# Editing a minibinder against COX assembly mitochondrial protein

The target is COX assembly mitochondrial protein from Pancrustacea, possibly one domain of it: MAYQEEMSAHPEIPKPRLGREPTGDPKNPFGLGDPDDLRLRKVEKEIMIPMKMREKAKVEKCPEEVQAFTECCKLSSVAMVLYCRNENTKMKSCLTTWYNDEGFKKLCTDEYLKERAEYRRTGIKLKDMKKYLA

The starting minibinder is: SYEEILEDFLEDHDPEVLFDYFDKALEKIKGKISEEQILEKLKDPDTTKAHFNVLEAFIKLQKSEGEDKEEDKEEFLNELNNFLEELIKGVQ

Folding the sequences together gives this model.
């Protein structure tokens, strides 16, 4: 997920994407699709959900492996490409284990669909809402 | 500073993908330079700068979307190759 830096001295209430206006249609409130549709597009199955799984696994399932890799890189600086290969391999192994876990995939898929439904219902991307509420 | 860029990179990006590229690249030159020689070359300012350029190009590539992604990938691979050339420069 790309990091977005929007500097604001005064946080503003998030607005719907691309100036979209309410349509008045509960099956398509902002022209973004039906919030209640549970079908997944190919890009969602193959890219977006795997990205969500990786992000969640780094924080919730593999924090020690991520920390060990990060600490090794900080201590090794430029030499990290030689000294931190083992830590990188351990982190990748942990992430791959959870990527292949069907229960974890279902959890992440359900969370993705919940977030997509909220996006379709409000027109406001989750990342924009998180910056406002943080 | 380099440490600040590295910390941001490790927190916000996919460092394992970059390491895979480095592993493949270093395998290409392992017969030309030892790991001990690589560590000594990494102290050289030109080599350190080439490493920075790889990091910056990779970060740019990770942020790329659509048509720019292929151009940014070419830039990244070029910087990676420049880094390899710096590592073996002056070695046999």
């Amino acid at each position: 997920m790309a990091y977005q830096e929007e500097m604001s001295a005064h946080p503003e209430i998030p607005k719907p994407r691309l100036g979209r206006e309410p349509t008045g249609d509960p099956k398509n409130p902002f022209g973004l699709g039906d919030p209640d549709d549970l079908r997944l597009r190919k890009v969602e199955k193959e890219i977006m959900i795997p990205m969500k799984m990786r992000e969640k696994a780094k924080v919730e399932k593999c924090p020690e492996e991520v920390q060990a890799f990060t600490e090794c890189c900080k201590l090794s600086s430029v030499a990290m490409v030689l000294y931190c290969r083992n830590e990188n391999t351990k982190m990748k192994s942990c992430l791959t284990t959870w990527y292949n876990d069907e229960g974890f995939k279902k959890l992440c898929t359900d969370e993705y669909l919940k977030e997509r439904a909220e996006y379709r219902r409000t027109g406001i991307k989750l990342k924009d809402m998180k910056k406002y509420l943080a | 500073s380099y440490e600040e860029i590295l910390e941001d990179f490790l927190e916000d990006h996919d460092p394992e993908v970059l390491f895979d590229y480095f592993d493949k690249a270093l395998e290409k030159i392992k017969g030309k330079i030892s790991e001990e020689q690589i560590l000594e070359k990494l102290k050289d300012p030109d080599t350190t700068k080439a490493h920075f350029n790889v990091l910056e190009a990779f970060i740019k590539l990770q942020k790329s979307e659509g048509e720019d992604k292929e151009e940014d990938k070419e830039e990244f691979l070029n910087e990676l190759n420049n880094f390899l050339e710096e590592l073996i420069k002056g070695v046999q």

Every structure and outcome here is a computed prediction, with no lab measurement behind it.

1. Binding by the Glu16→Arg mutant is predicted to trail that of the starting design, our baseline. The binder's Glu16, on helix 2, forms a salt bridge with target Arg54 and rests against target Met91 and Lys92. With arginine there, the model cannot place the binder confidently, probably because a positive charge now faces two positive side chains. Glu16 stays.

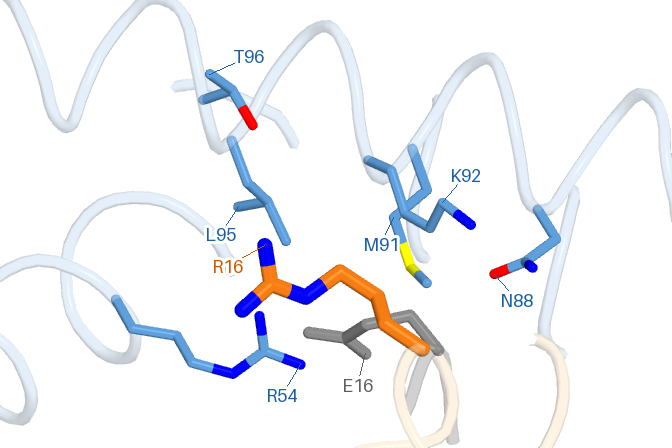
Glu16→Arg, with the old side chain in gray, the new one in orange, and target Arg54, Asn88, Met91, Lys92, Leu95 and Thr96 in blue. The close-ups each come from a single predicted structure, whose polar contacts are dashed; the discussion ignores those that don't recur across predictions.

2. As a variant of the baseline, Glu3→Asp/Asp12→Lys is expected to be about equally effective as a binder. Both positions lie on binder helix 1, and neither keeps a stable contact with the target before or after. That may be why even a charge reversal passes unnoticed. Neither edit is kept.

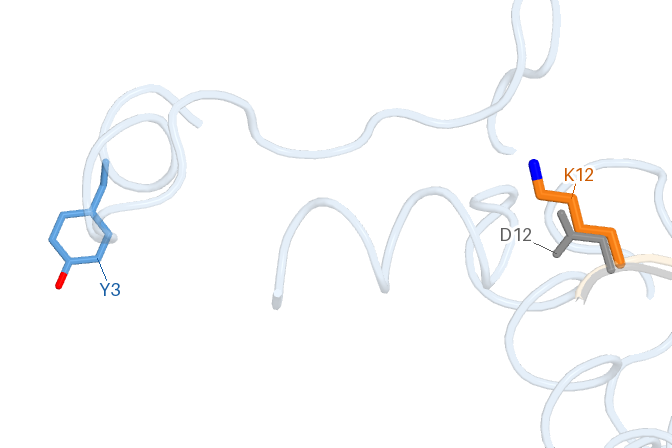
Asp12→Lys, shown with target Tyr3.

3. The Leu6→Ile/Leu26→Tyr mutant's modelled grip on the target is tighter than before. On helix 1, binder residue 6 trades target Met80 for Ser77. On helix 2, tyrosine settles against target Val81 and Leu82, which leucine only grazes. Elsewhere, binder Pro15 gains target Cys73, while binder Leu10 loses target Thr70 and binder Asp14 loses its salt bridge to target Arg54. Either edit could be responsible, and both enter the baseline.

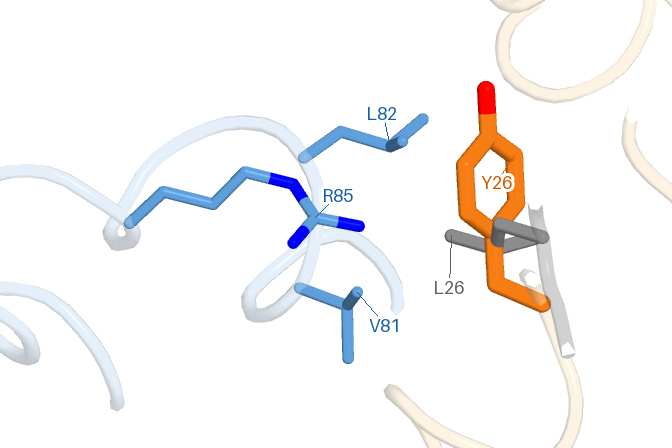
Leu26→Tyr beside target Val81, Leu82 and Arg85.

4. Our model suggests that Tyr26→Leu/Leu84→Glu has little effect on recognition of the target. The restored leucine meets target Val81 and Leu82 as tyrosine does, and binder position 84, on helix 5, has no lasting target contact in either form. This hints that the tyrosine ring is dispensable and Ile6 matters more in the previous mutant, though neither is tested alone. The baseline keeps Tyr26 and Leu84.

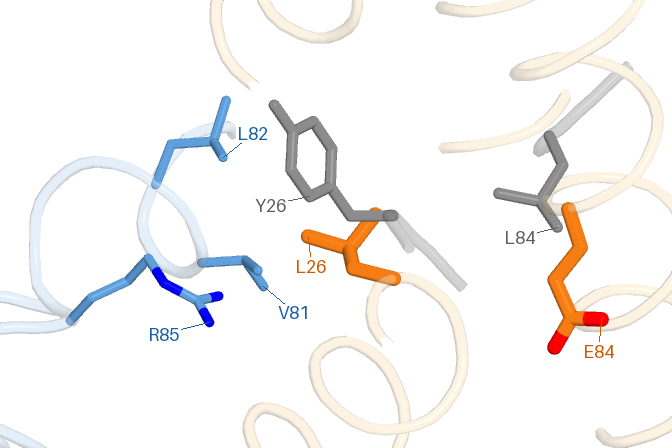
Tyr26→Leu/Leu84→Glu, shown with target Val81, Leu82 and Arg85.

5. Engineered into the baseline, Asp23→Glu/Tyr26→Trp loosens predicted binding. In the baseline, Asp23 on helix 2 pairs with target Arg85, and Tyr26 lies against target Val81 and Leu82. The mutant has no reliable bound arrangement. Both edits add bulk while keeping similar chemistry, so crowding is plausible, but the blame cannot be divided. Both are dropped.

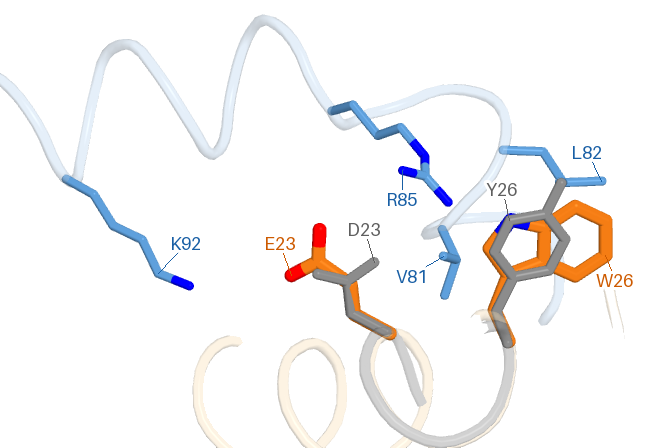
Asp23→Glu/Tyr26→Trp with target Val81, Leu82, Arg85 and Lys92.

6. Computed binding by the Ala25→Leu mutant falls behind that of the baseline. Ala25, on binder helix 2, has no consistent target contact, yet replacing it leaves the binder's placement uncertain. The contacts do not explain this, although a larger side chain might disturb the binder's own helix packing. Alanine stays.

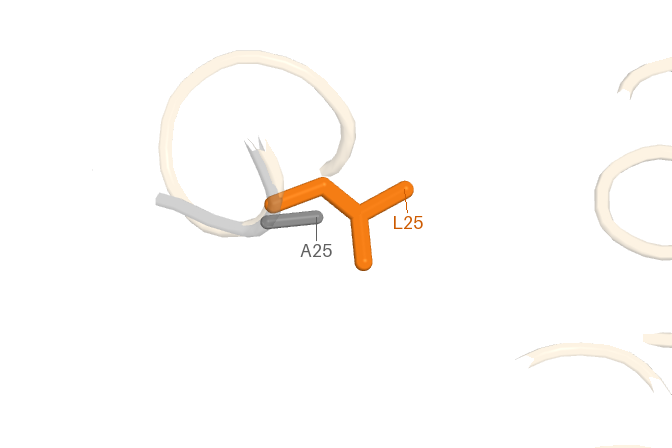
Ala25→Leu, with no target residue near enough to draw.

7. As a variant of the current baseline, Glu16→Arg is predicted to be a far weaker binder. Here the binder's glutamate bridges to both Arg54 and Lys58 of the target and touches its Met91 and Lys92. Arginine again yields no convincing complex, which supports the idea that this basic patch prefers a negative partner. The edit is discarded.

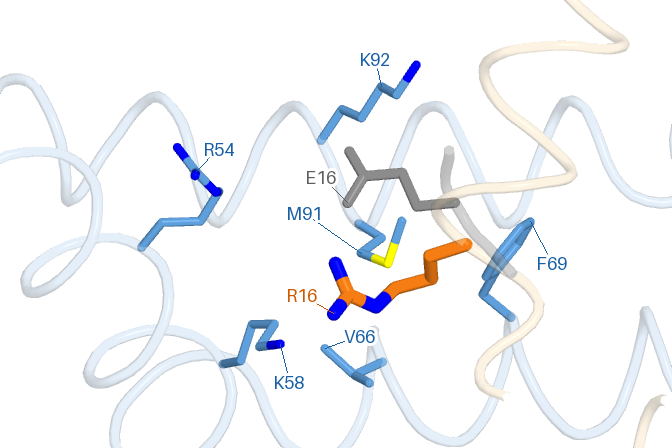
Glu16→Arg with target Arg54, Lys58, Val66, Phe69, Met91 and Lys92.

8. The Ile38→Trp mutant's predicted grip is about as tight as before. Ile38, on binder helix 3, leans on target Leu82, and tryptophan keeps that contact while reaching target Val81 too. There appears to be room for a large ring, but the added contact brings no clear benefit. The baseline retains Ile38.

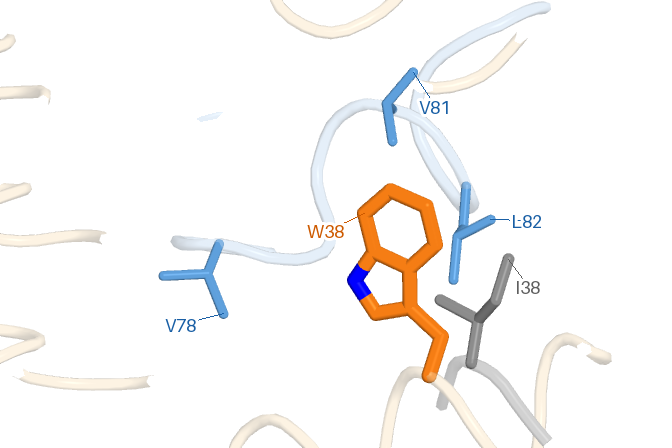
Ile38→Trp beside target Val78, Val81 and Leu82.

9. Our model suggests that His51→Phe enhances recognition of the target. From binder helix 4, histidine contacts target Val78, whereas phenylalanine also reaches target Met80 and Val81. A nonpolar ring plausibly suits these greasy side chains better than a polar one. The binder shifts as well: its Ile6 gains target Lys74 and Met80, and its Leu10 gains target Phe69. In exchange, its Tyr2, Asp14 and Pro15 let go of target Val78, Lys58 and Cys73, respectively. Phe51 joins the baseline.

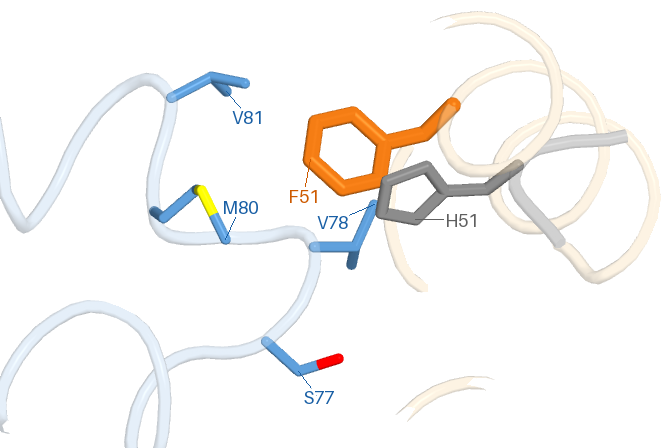
His51→Phe with target Ser77, Val78, Met80 and Val81.

10. Built into the baseline, Phe19→Val loosens modelled binding. Phe19, on binder helix 2, spans target Phe69, Met80, Cys84, Arg85 and Asn88. Valine loses Met80 and Cys84 from that set, apparently too short to fill the space the ring occupies. The binder's Ile6 and Leu10 also give up the contacts they acquired with Phe51. Phenylalanine stays.

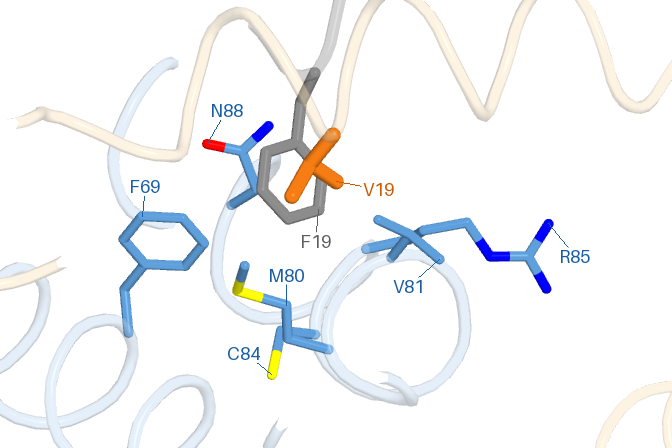
Phe19→Val among target Phe69, Met80, Val81, Cys84, Arg85 and Asn88.

11. Binding by the Glu16→Leu mutant is expected to trail that of the baseline. Leucine nestles against target Arg54, Met91 and Lys92 but cannot form glutamate's salt bridge, and binder Asp14 no longer packs against target Arg54. Together with the arginine mutants, this suggests that position 16 needs its negative charge and that hydrophobic contact is a poor substitute. Glu16 is retained.

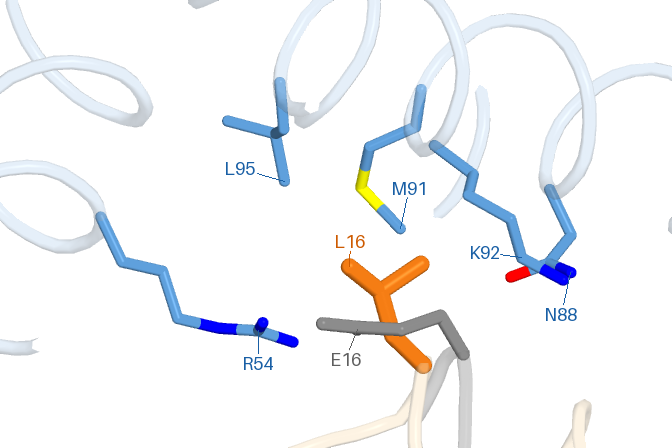
Glu16→Leu with target Arg54, Asn88, Met91, Lys92 and Leu95.

12. As a variant of the baseline, Glu7→Arg/Leu10→Val is a weaker binder in the prediction. On binder helix 1, Leu10 covers target Phe69, Thr70, Cys73 and Lys74, of which valine keeps only Thr70 and Cys73. Binder residue 7 skims target Lys74 in either form, and binder Ile6 loses that lysine. Valine's shorter reach or arginine's positive charge beside a lysine could each account for the decline. Neither edit is kept.

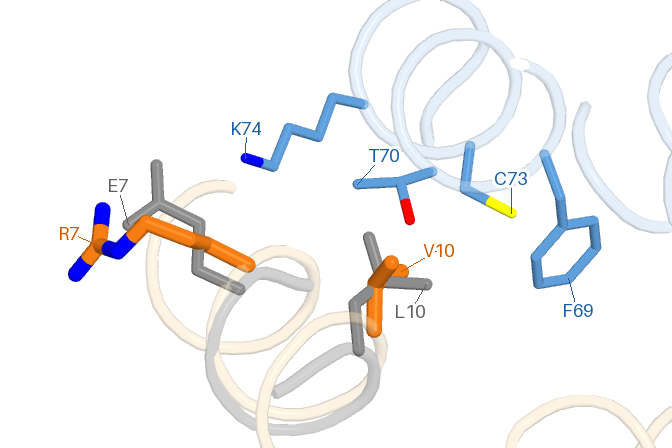
Glu7→Arg/Leu10→Val beside target Phe69, Thr70, Cys73 and Lys74.

13. The Pro15→Ala/Phe19→Val mutant's computed grip is looser than before. Alanine, early in binder helix 2, preserves proline's contact with target Phe69, but valine again misses target Met80 and Cys84, and binder Ile6 and Leu10 again shed contacts. New links from binder Glu16 to target Lys58 and binder Leu42 to target Ala79 do not compensate. Phe19→Val is unfavorable alone, so this says little about the proline. The baseline is unchanged.

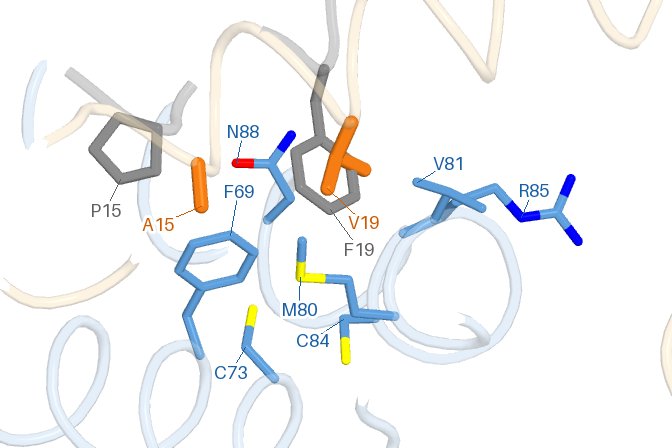
Pro15→Ala/Phe19→Val with target Phe69, Cys73, Met80, Val81, Cys84, Arg85 and Asn88.

14. Our model suggests that Leu42→Phe hinders recognition of the target. Leu42, on binder helix 3, sits against target Val78, and phenylalanine adds target Ala79. Binder Tyr2 and Phe19 also gain contacts, but binder Ile6, Leu10 and Phe51 lose target Lys74, Thr70 and Met80, respectively. The bulkier ring may win local contact at the expense of the wider fit. Leucine stays.

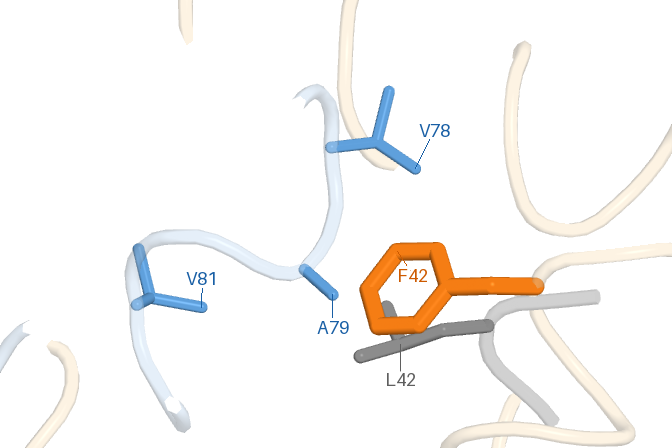
Leu42→Phe beside target Val78, Ala79 and Val81.

15. Introduced into the baseline, Thr48→Val is predicted to preserve binding. Threonine, on binder helix 4, only brushes target Val78, while the similarly shaped but nonpolar valine makes fuller contact. That seems too small a change to matter, and the edit is not carried forward.

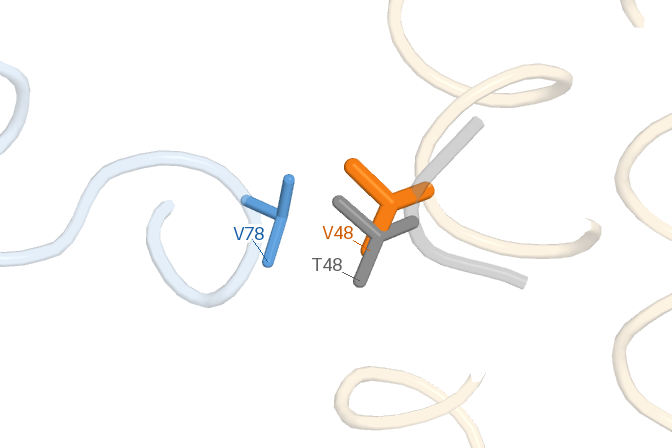
Thr48→Val next to target Val78.

16. Modelled binding by the Asp14→Ile/Phe19→Ile mutant falls far behind that of the baseline. The binder's Asp14, in the loop between helices 1 and 2, forms a salt bridge with target Arg54, and its Phe19 sits among target Phe69, Met80 and Cys84. The mutant cannot be positioned with confidence. Removing both the charge and the ring probably weakens two anchors at once, though their shares are unknown. Both edits are dropped.

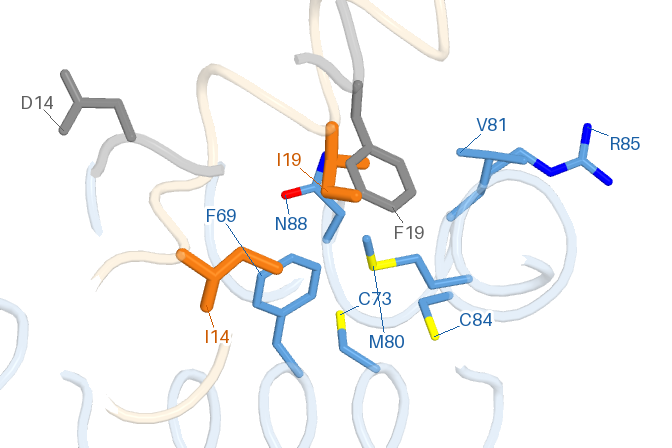
Asp14→Ile/Phe19→Ile with target Phe69, Cys73, Met80, Val81, Cys84, Arg85 and Asn88.

17. As a variant of the baseline, Asp12→Trp/Phe19→Tyr is expected to bind more weakly. Tyrosine keeps phenylalanine's partners, adds target Val81, and hydrogen-bonds to the backbone of target Met80 and Val81. Binder position 12 still has no stable target contact, while binder Ile6 loses target Lys74. These contacts do not readily explain the decline. Burying a hydroxyl may cost more than it returns, or the tryptophan may be responsible. Neither edit is adopted.

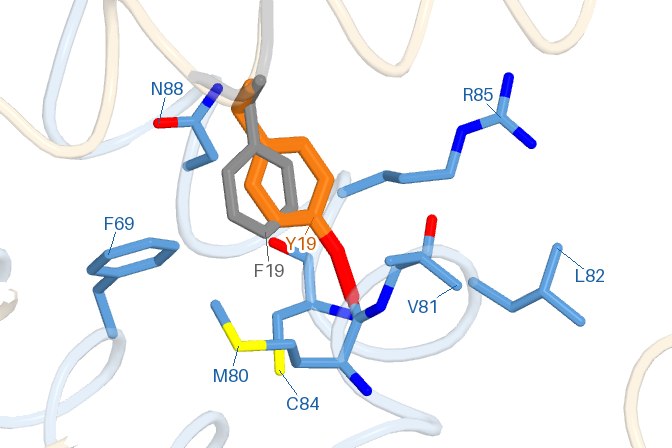
Phe19→Tyr among target Phe69, Met80, Val81, Leu82, Cys84, Arg85 and Asn88.

18. The Tyr26→Leu/Thr48→Gln mutant's predicted grip is tighter than before. In this baseline Tyr26 no longer holds a target contact, and leucine lightly touches target Val81 and Leu82. Glutamine, longer than threonine, lies against target Val78. Binder Glu7 gains a salt bridge to target Lys74, while binder Phe51 loses target Val81. Valine at position 48 also reaches target Val78 without benefit, so that contact alone is an unlikely explanation. Both edits enter the baseline, their separate effects unresolved.

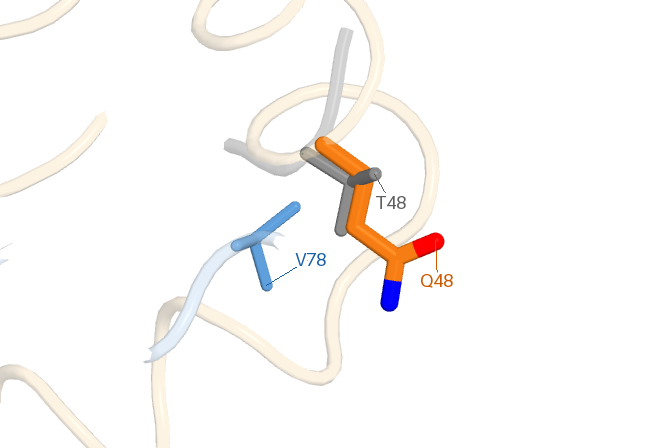
Thr48→Gln next to target Val78.

19. Our model suggests that His13→Thr improves recognition of the target. In the loop after binder helix 1, histidine has no persistent target contact, and threonine only just reaches target Arg54. However, a close approach between binder Asp12 and target Glu55, both negative, disappears. The benefit may therefore be indirect, although the earlier double mutants that replace Asp12 show no gain. Thr13 is kept.

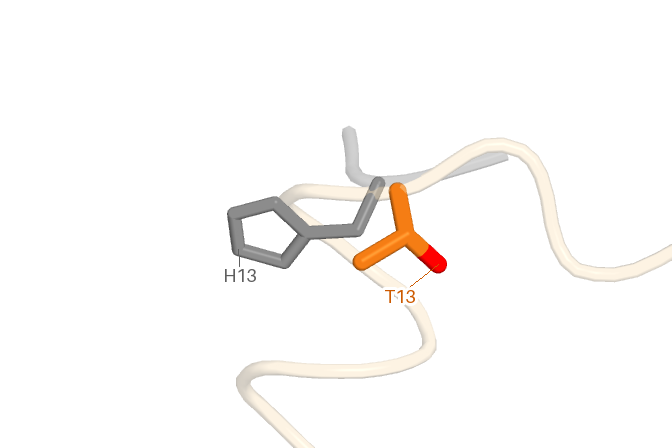
His13→Thr, with no target residue close enough to show.

This last mutant is the best design overall, with a confidently modelled interface and far better predicted binding than the start. It carries Leu6→Ile/His13→Thr/Thr48→Gln/His51→Phe, with position 26 back at its original leucine.

Its sequence is: SYEEIIEDFLEDTDPEVLFDYFDKALEKIKGKISEEQILEKLKDPDTQKAFFNVLEAFIKLQKSEGEDKEEDKEEFLNELNNFLEELIKGVQ

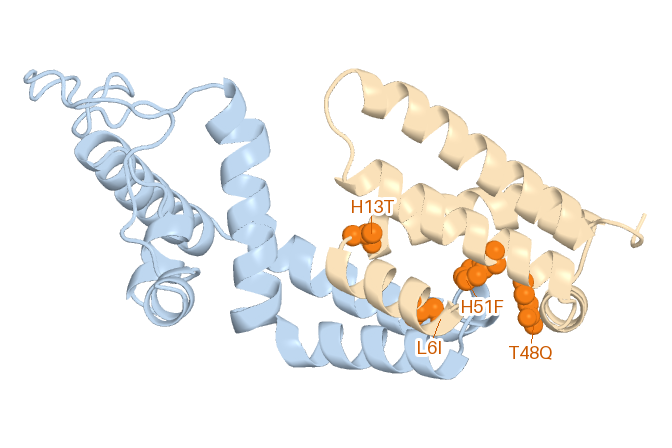
The final complex, with the target in pale blue, the binder in pale orange, and side chains that differ from the start as orange spheres.

For this target, the predictions favor a well-fitted hydrophobic center. The binder's Phe19 belongs among target Phe69, Met80 and Cys84, and phenylalanine suits position 51 better than histidine, against target Val78 and Met80. Around them, binder Ile6, Phe9, Leu10 and Pro15 cover target residues from Phe69 to Met80. Binder Phe22, Ile38 and Leu39 supply nonpolar partners for target Val81, Leu82 and Tyr83, while binder Leu42, Gln48 and Phe52 gather around target Val78.

They also favor acidic side chains facing the target's basic ones. The clearest case is binder Glu16 with target Arg54, joined by binder Asp14, with threonine preferred over histidine at neighboring position 13. Binder Glu7, Asp20 and Glu35 pair with target Lys74, Lys92 and Arg85, respectively, though none is tested alone.

The predictions argue against a positive or nonpolar residue at binder position 16, a small side chain at 19, and extra bulk at 25 or 42. Evidence from double mutants also cautions against shortening Leu10, placing tyrosine at 19, or enlarging 23 and 26 together. Added contact is not enough by itself, so a larger side chain should be judged by what happens across the whole interface.